Biochemist: The target is a putative transmembrane protein from Pseudomonas, or possibly one domain of it: MRPLDRPTLPAQLLQVPAARLLVSAFGNFCAFCERPLLDNLWVWNARTGHSLEGDSCGAEDWEHLYLLDHNCHAAQQHADPADLPLLLLPTDPEARYRAGETPALQYSLKKLQQVLIDEHQHIIRNDQVHCVVVGATHPRAQATIRYFALNTTYLDEDRLVIPWEDHQSLLDRRMHQRTDAWHKATKVADLLREHITPGVADAMSEQLRQIIGSTGFWASCWASVAQVIWDQQRLQQIFAANQPATPPPIACLPAKHAVHFLGNGPHQPFPGTAPF

The starting minibinder is: PESFEEIIERLRKNGKVLAIFEFYDDDDDDAVIAILVFRDGTVVLVTPDGTEFRFKADPDDVKTLSEVFSFLDRKGVPLFDLLNDPSSFLRRR

Backbone model:
């Protein structure tokens, strides 16, 4: 779960639709599973456990709003409401990535062997797949994993993998997609480890940064890369949000222009990522 | 001193198994955790030290991996935390 640093909302931006504000502040990603968002996003209120029905938020609501993808939105609709006050949220200090510390949510690549057996004790399926699982020892992080069902798998009795011509019928692809992001990040990290020139290493680090900004799943990518690259400066180069040299005078801008600067300015891969 | 593979084979031979799920670390040939689901609704969790944890489910509630995970979660088994740190489950003893 990518750690987020929520900006203070300037008063002139209260009229801007909440989804627009959240995309500018945190990027176009689900706050919990980190899937890139397209058309199917919800503005979710962590205080109430409900999605926002209108376009605008009150100033007091801003501190509790997050973007959800359709699978996280569906999962929270069926979650135990007693877990809501127990959640670890991406904006909580405990969600931050700190040097030398294990993150609150731990992503790891597992191999899953699945054996299905018929009534005559004959093996009818024997498949091996990779899957990135997320775990935690802290109760608040465990609550978040449970509430949004972040380890949901799509495997059924008749197929381990949905055929390509029927992929539109997949109910929940979040685990598959973060596993793909993990593998892409690993491939670039392995190449980065083999290169010795600082100029090539910087260029490859920027390419990896742009790939993560496009594919999403920042936390899964971090876990993958951190297994290969132990240089804290290199990890910060890849995963930290950009910091503008001079903050723009937001109070002097019209709302439609000011909104672009909530996530430390436009044109960065994962705005609003909390500092290391 | 039964090996992990010998336990799995014994369990498979001693009942009508519906499914076996084995999780491995990426670079390890030994399973981290195995789950055997029996047609009568028995669910057996095997840890790397060969310890067997047995549960009874309604057979209709444990037909898929997601249903097995939901069942174990309701029984207070932190399966995904065990996948990240299997020894934590043993420390509860």
């Amino acid at each position: 779960m990518r750690p987020l640093d929520r900006p203070t909302l300037p008063a002139q931006l209260l009229q801007v639709p909440a989804a627009r504000l959240l995309v500018s502040a945190f990027g176009n990603f689900c706050a919990f599973c980190e899937r890139p968002l397209l058309d199917n996003l919800w503005v979710w209120n962590a205080r109430t456990g409900h999605s926002l029905e209108g376009d605008s938020c009150g100033a007091e609501d801003w501190e509790h709003l997050y973007l959800l993808d359709h699978n996280c939105h569906a999962a929270q609709q069926h979650a135990d409401p007693a877990d809501l006050p127990l959640l670890l949220l991406p904006t909580d200090p405990e969600a931050r990535y700190r040097a030398g510390e294990t993150p609150a949510l731990q992503y790891s690549l597992k191999k899953l062997q699945q054996v299905l057996i018929d009534e005559h004790q004959h093996i009818i399926r024997n498949d091996q797949v990779h899957c990135v699982v997320v775990g935690a020892t802290h109760p608040r992080a465990q609550a978040t994993i449970r509430y949004f069902a972040l380890n949901t798998t799509y495997l059924d009795e008749d197929r381990l993998v949905i055929p390509w011509e029927d992929h539109q019928s997949l109910l929940d692809r979040r685990m598959h997609q973060r596993t793909d992001a993990w593998h892409k990040a690993t491939k670039v990290a392995d190449l980065l480890r083999e290169h010795i020139t600082p100029g090539v290493a910087d260029a490859m680090s920027e390419q990896l940064r742009q790939i993560i900004g496009s594919t999403g799943f920042w936390a899964s990518c971090w876990a993958s890369v951190a297994q290969v690259i132990w240089d804290q400066q290199r990890l910060q180069q890849i995963f930290a949000a950009n910091q503008p040299a001079t903050p723009p005078p937001i109070a002097c801008l019209p709302a439609k222009h000011a909104v672009h600067f909530l996530g430390n300015g436009p044109h960065q891969p994962f705005p609003g990522t909390a500092p290391f | 001193p039964e090996s992990f593979e010998e336990i799995i084979e014994r369990l498979r031979k001693n009942g009508k198994v519906l499914a076996i799920f084995e999780f491995y670390d990426d670079d390890d040939d030994d399973a981290v955790i195995a789950i055997l689901v029996f047609r009568d609704g028995t669910v057996v969790l095997v840890t790397p030290d060969g310890t067997e944890f047995r549960f009874k489910a309604d057979p209709d509630d444990v037909k898929t991996l997601s249903e097995v995970f939901s069942f174990l979660d309701r029984k207070g088994v932190p399966l995904f935390d065990l996948l990240n740190d299997p020894s934590s489950f043993l420390r509860r003893r």

Structural biologist: All the structures and binding effects here are computed, not measured.

Biochemist: The binder's loop residue Val17 rests on target Ile117, and its backbone hydrogen-bonds to Gln121. Is Val17His predicted to outperform the starting design?

Structural biologist: No, they perform alike, so the start remains our template. His17 pairs backbones with target Ile117 and Asp118, but binder Arg39 loses contacts nearby, perhaps cancelling the gain.

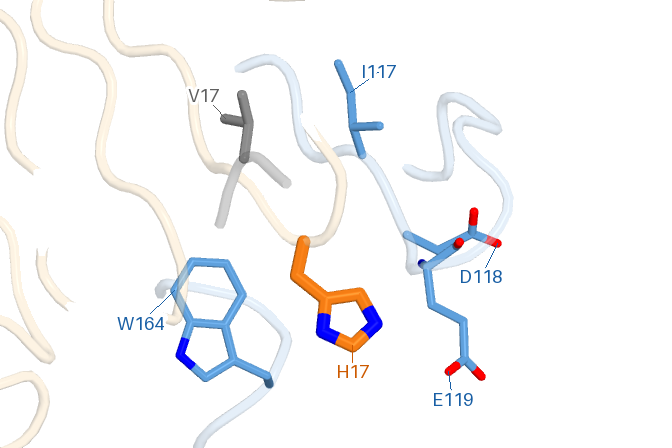
Val17His near target Ile117, Asp118 and Glu119, with the old binder overlaid on the new pose (old side chain gray, new orange, target blue). Throughout, dashed lines are the polar contacts of just the one model drawn; the text goes by what most predictions agree on, which may be fewer bonds.

Biochemist: In the binder's first strand, Ala19 grazes target Val115 and Leu116, while Phe23 lies against Leu112. Do Ala19Lys and Phe23Met together compromise binding?

Structural biologist: Yes, severely, in the prediction. Lys19 reaches target Leu116 and Met23 still meets Leu112, but binder Phe21 loses Leu112. Methionine may fill that patch less well, though either change could be responsible.

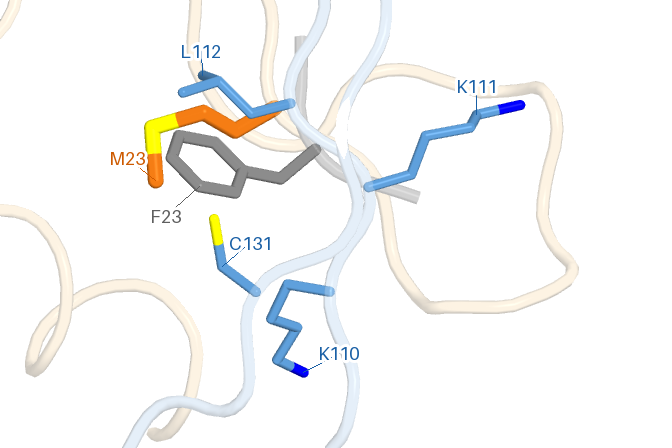
Phe23Met beside target Lys110, Lys111, Leu112 and Cys131.

Biochemist: Leu65, in the binder's second helix, touches target Thr153. Is the Leu65Met variant a stronger or weaker binder?

Structural biologist: Neither, it's predicted to be about on par, and the template stays. The flexible methionine also reaches target Leu112 and Leu155, without evident benefit.

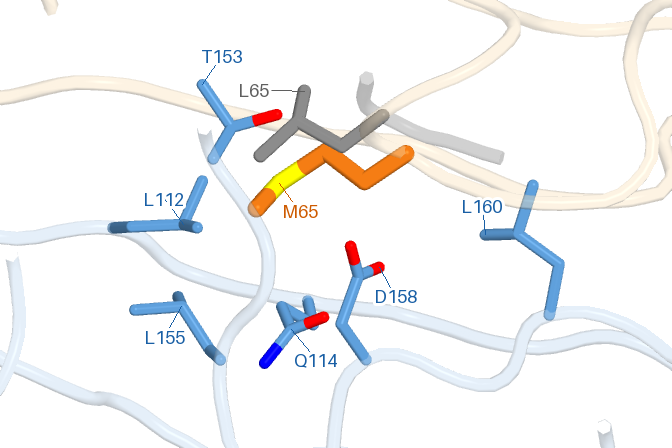
Leu65Met among target Leu112, Thr153 and Leu155.

Biochemist: Phe23 contacts target Leu112, and Phe80, in the binder's third helix, contacts target Val133 and Asn151. Would Phe23Leu with Phe80Leu hurt binding?

Structural biologist: Yes, it's predicted to hurt. The leucines keep target Leu112 and Val133, but position 80 loses Asn151, and hydrogen bonds to target Ser108, His130 and Gln142 disappear. Smaller side chains may seat the binder less snugly, though I can't separate the two.

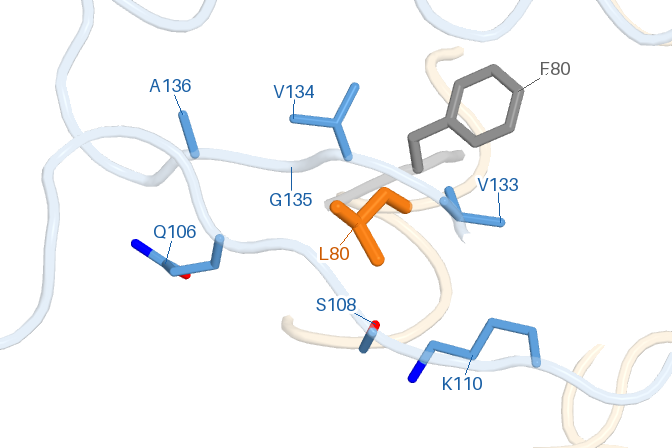
Phe80Leu near target Val133, Gly135 and Ala136.

Biochemist: Does Ala19Pro, at that light contact with target Val115 and Leu116, outperform the template?

Structural biologist: No, it's predicted to underperform badly. Proline makes similarly little contact, while binder Val17 and Arg39 lose interactions with target Ile117. Its ring restricts the backbone and removes an amide hydrogen, probably distorting the binding strand.

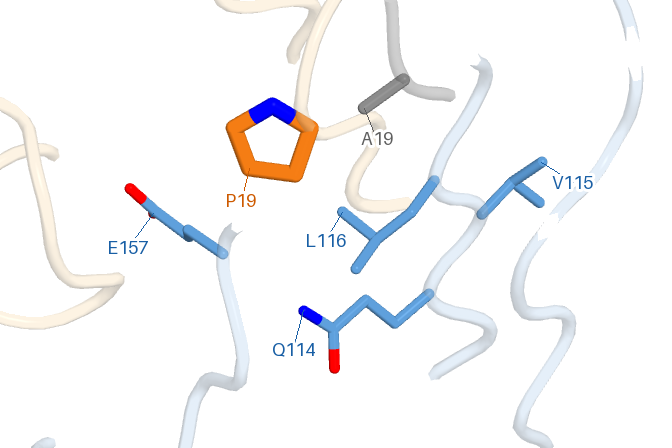
Ala19Pro opposite target Gln114, Val115 and Leu116.

Biochemist: Binder Tyr24 pairs backbones with target Lys111 and leans against it. Does Tyr24Arg, combined with Phe80Leu at the Val133 and Asn151 contact, compromise binding?

Structural biologist: Yes, the predicted loss is large, and no reliable binding arrangement emerges. Arginine beside target Lys111 could be repelled, but the Phe80 ring is gone too, so the blame is uncertain.

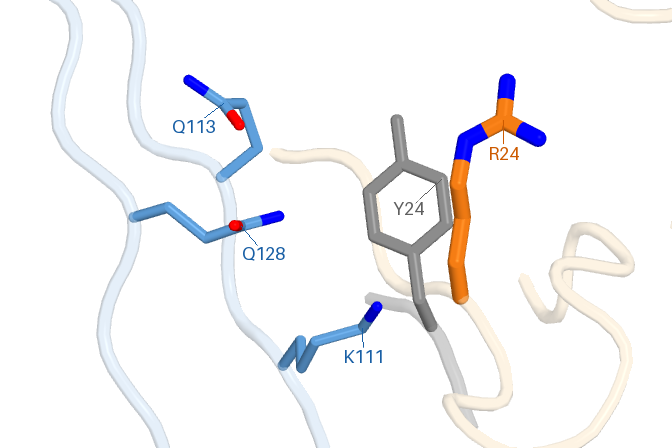
Tyr24Arg near target Lys111 and Gln113, with the variant overlaid on the earlier design's pose.

Biochemist: Binder Leu18 pairs backbones with target Ile117, and Ala19 just brushes Val115 and Leu116. With Leu18Arg and Ala19Arg, is binding stronger or weaker?

Structural biologist: Stronger, by prediction, so this becomes the template. The binder shifts, and Arg18 keeps the pairing while forming a salt bridge with target Asp158. Arg19 bridges to target Asp156, lies against Leu116 and hydrogen-bonds to Gln114 and the Leu155 backbone. Long, positive side chains plausibly suit this acidic patch, though neither is tested alone.

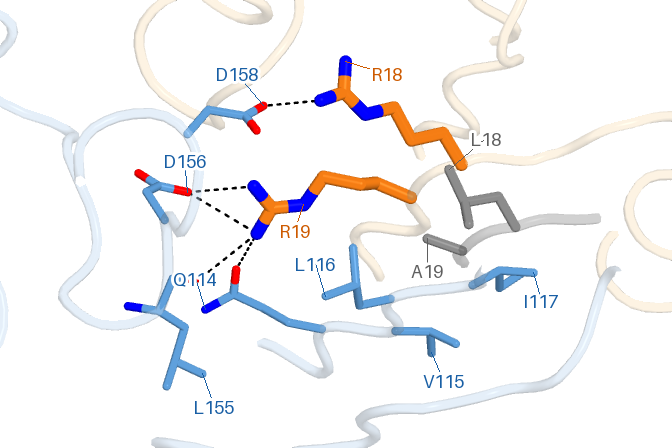
Leu18Arg and Ala19Arg with target Gln114, Leu116, Ile117, Asp156 and Asp158.

Biochemist: In this template, Ser70 in the second helix touches target Arg146, and Asp81 in the third hardly reaches Thr137. Would Ser70Arg with Asp81Glu hurt?

Structural biologist: No, the prediction is that it helps, and both carry forward. Arg70 has no consistent partner, but the longer Glu81 settles against target Thr137. Binder Phe80 gains target Ile145, and binder Asn84 gains Gln106. Better seating of the third helix may outweigh the loss of the salt bridges from Arg18 and Arg19.

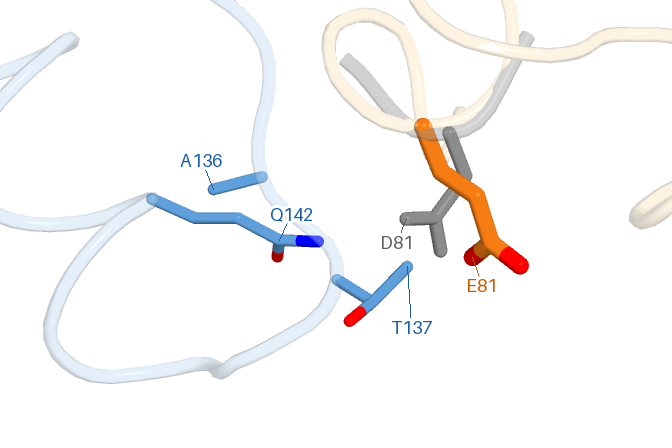
Asp81Glu near target Ala136, Thr137 and Gln142, with the old binder overlaid on the new pose.

Biochemist: Phe80 now lies against target Ile145 and Arg146. Does Phe80Met outperform the template?

Structural biologist: No, it underperforms in the prediction. Met80 touches target Asn151 instead, and binder Asn84 loses Gln106. A broad, rigid ring probably braces against that target helix better than a flexible chain.

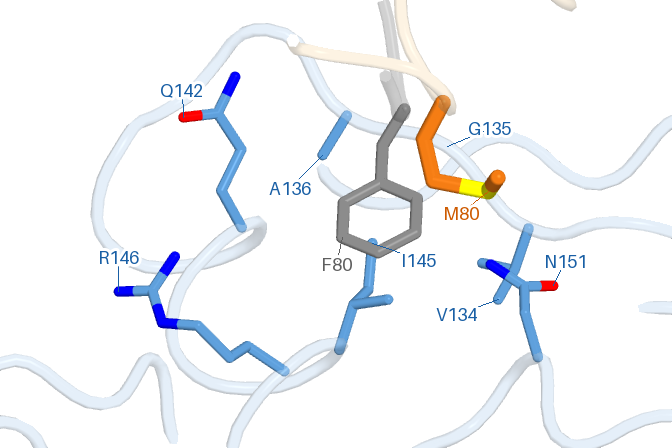
Phe80Met near target Ile145, Arg146 and Asn151.

Biochemist: Arg12, in the binder's first helix, rests on target Ile117, whose backbone pairs with Arg18. Do Arg12Gln and Arg18Lys compromise binding?

Structural biologist: Yes, they're predicted to. Lys18 preserves the pairing, but Gln12 scarcely reaches target Ile117. Arginine's long stem may cover that hydrophobic residue better, though the lysine could also contribute.

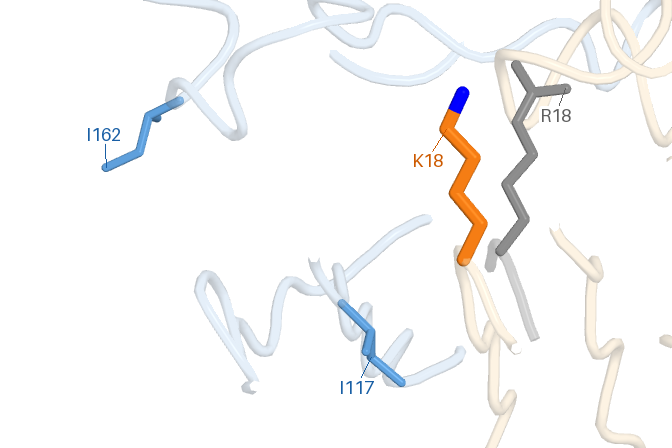
Arg18Lys beside target Ile117 and Ile162.

Biochemist: Binder Glu22 pairs backbones with target Gln113 and lies against it, while Glu81 touches Thr137. Is Glu22Lys with Glu81Asp stronger or weaker?

Structural biologist: Weaker, as modelled. Lys22 keeps both contacts, but the shorter Asp81 loses target Thr137. Binder Phe80 also loses target Ile145, and binder Asp29 its salt bridge to Lys111. Either shortened reach or reversed charge could matter.

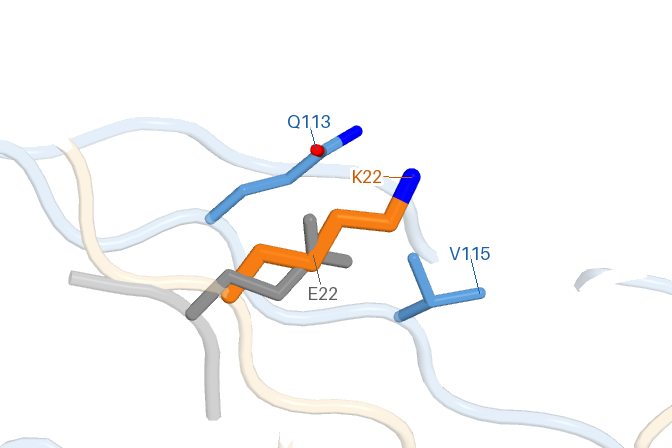
Glu22Lys beside target Gln113 and Val115.

Biochemist: Ser66, in the binder's second helix, only skims target Asn151, Thr152 and Thr153. Would Ser66Asn hurt binding?

Structural biologist: No, it's expected to help, and it joins the template. Asn66 sits against target Thr152 and hydrogen-bonds to the Thr153 backbone, so the longer amide seems to fit this polar loop. Binder Arg19 regains target Asp156, and binder Asp26 pairs backbones with Leu109.

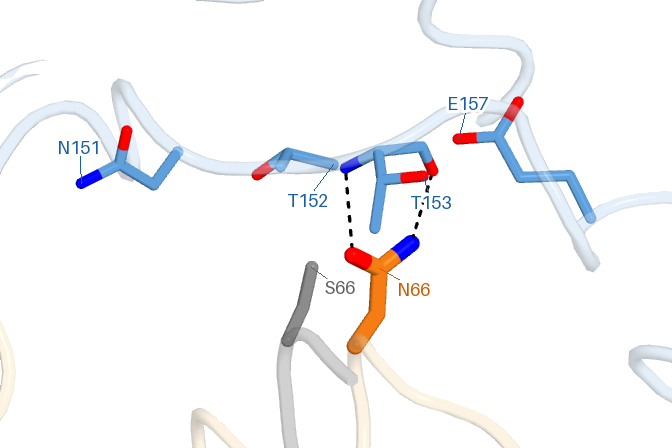
Ser66Asn beside target Asn151, Thr152 and Thr153.

Biochemist: Glu22 now contacts target Gln113 just through backbone pairing. Does Glu22Ile outperform the template?

Structural biologist: No, it's predicted to underperform. Ile22 keeps the pairing and adds packing on Gln113, but binder Asp26 loses its pairing with target Leu109, and binder Phe80 loses Ile145. Isoleucine usually suits strands, and the local contacts don't explain the decline.

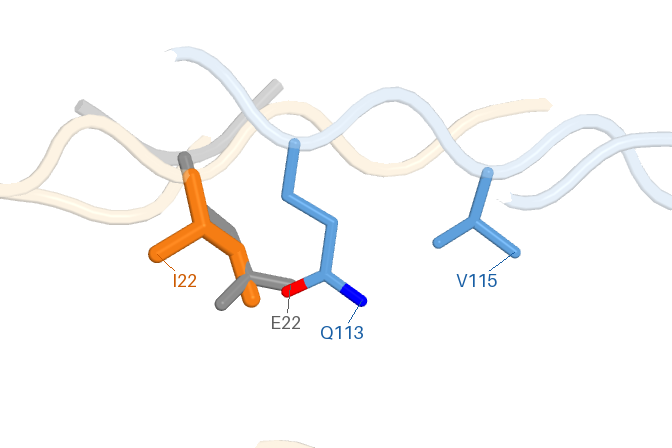
Glu22Ile beside target Gln113 and Val115.

Biochemist: Phe23 rests on target Leu112, and Phe80 on Ile145 and Arg146. Do Phe23Tyr and Phe80Asp compromise binding?

Structural biologist: Yes, drastically in the prediction, with no dependable placement of the binder. Both put polar groups at hydrophobic contacts. I suspect the charged aspartate more, but this variant doesn't isolate it.

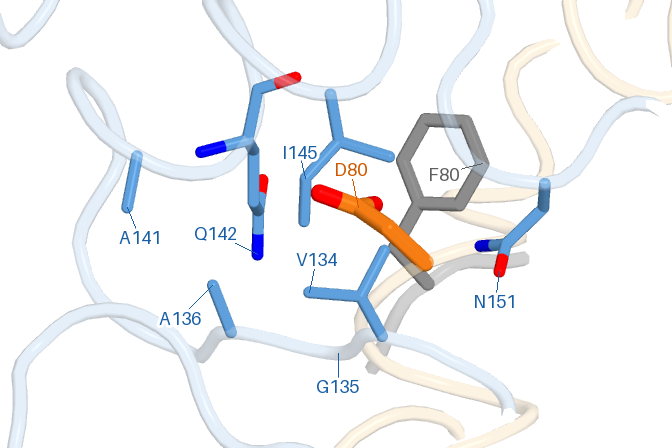
Phe80Asp near target Ile145 and Asn151, with the variant overlaid on the earlier design's pose.

Biochemist: Which design comes out best overall?

Structural biologist: The one carrying Leu18Arg, Ala19Arg, Ser66Asn, Ser70Arg and Asp81Glu. It has a confidently modelled interface and is predicted to bind far better than the start: PESFEEIIERLRKNGKVRRIFEFYDDDDDDAVIAILVFRDGTVVLVTPDGTEFRFKADPDDVKTLNEVFRFLDRKGVPLFELLNDPSSFLRRR

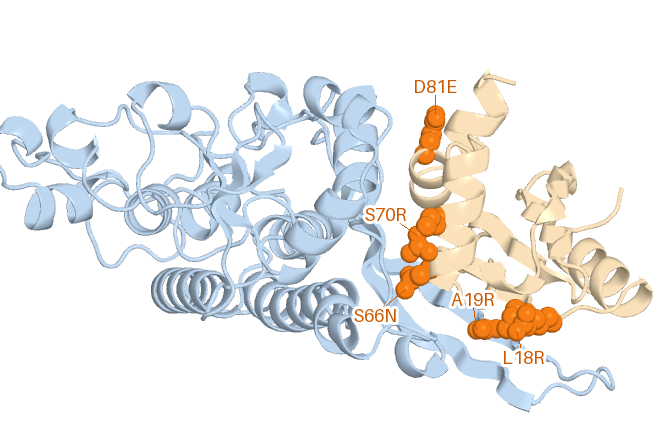
The final complex, with the target pale blue, the binder pale orange and the changed side chains as orange spheres.

Biochemist: What does this target want from a binder?

Structural biologist: The predictions favor a strand, binder positions 18 to 26, pairing backbones along the target from Ile117 to Leu109. They favor arginines at 18 and 19, near target Asp156 and Asp158, and retaining Arg12 over Ile117, Phe23 on Leu112, and Glu22 and Tyr24 opposite Gln113 and Lys111. Binder Asp25 and Asp29 complement target Lys110 and Lys111.

From the binder's helices, they favor an amide at 66 for the target's Thr153 backbone, an aromatic ring at 80 against Ile145 and Arg146, and glutamate's reach at 81 toward Thr137. Several of these preferences rest on paired changes, so the clearest things to avoid are proline at 19, isoleucine at 22 and giving up the ring at 80.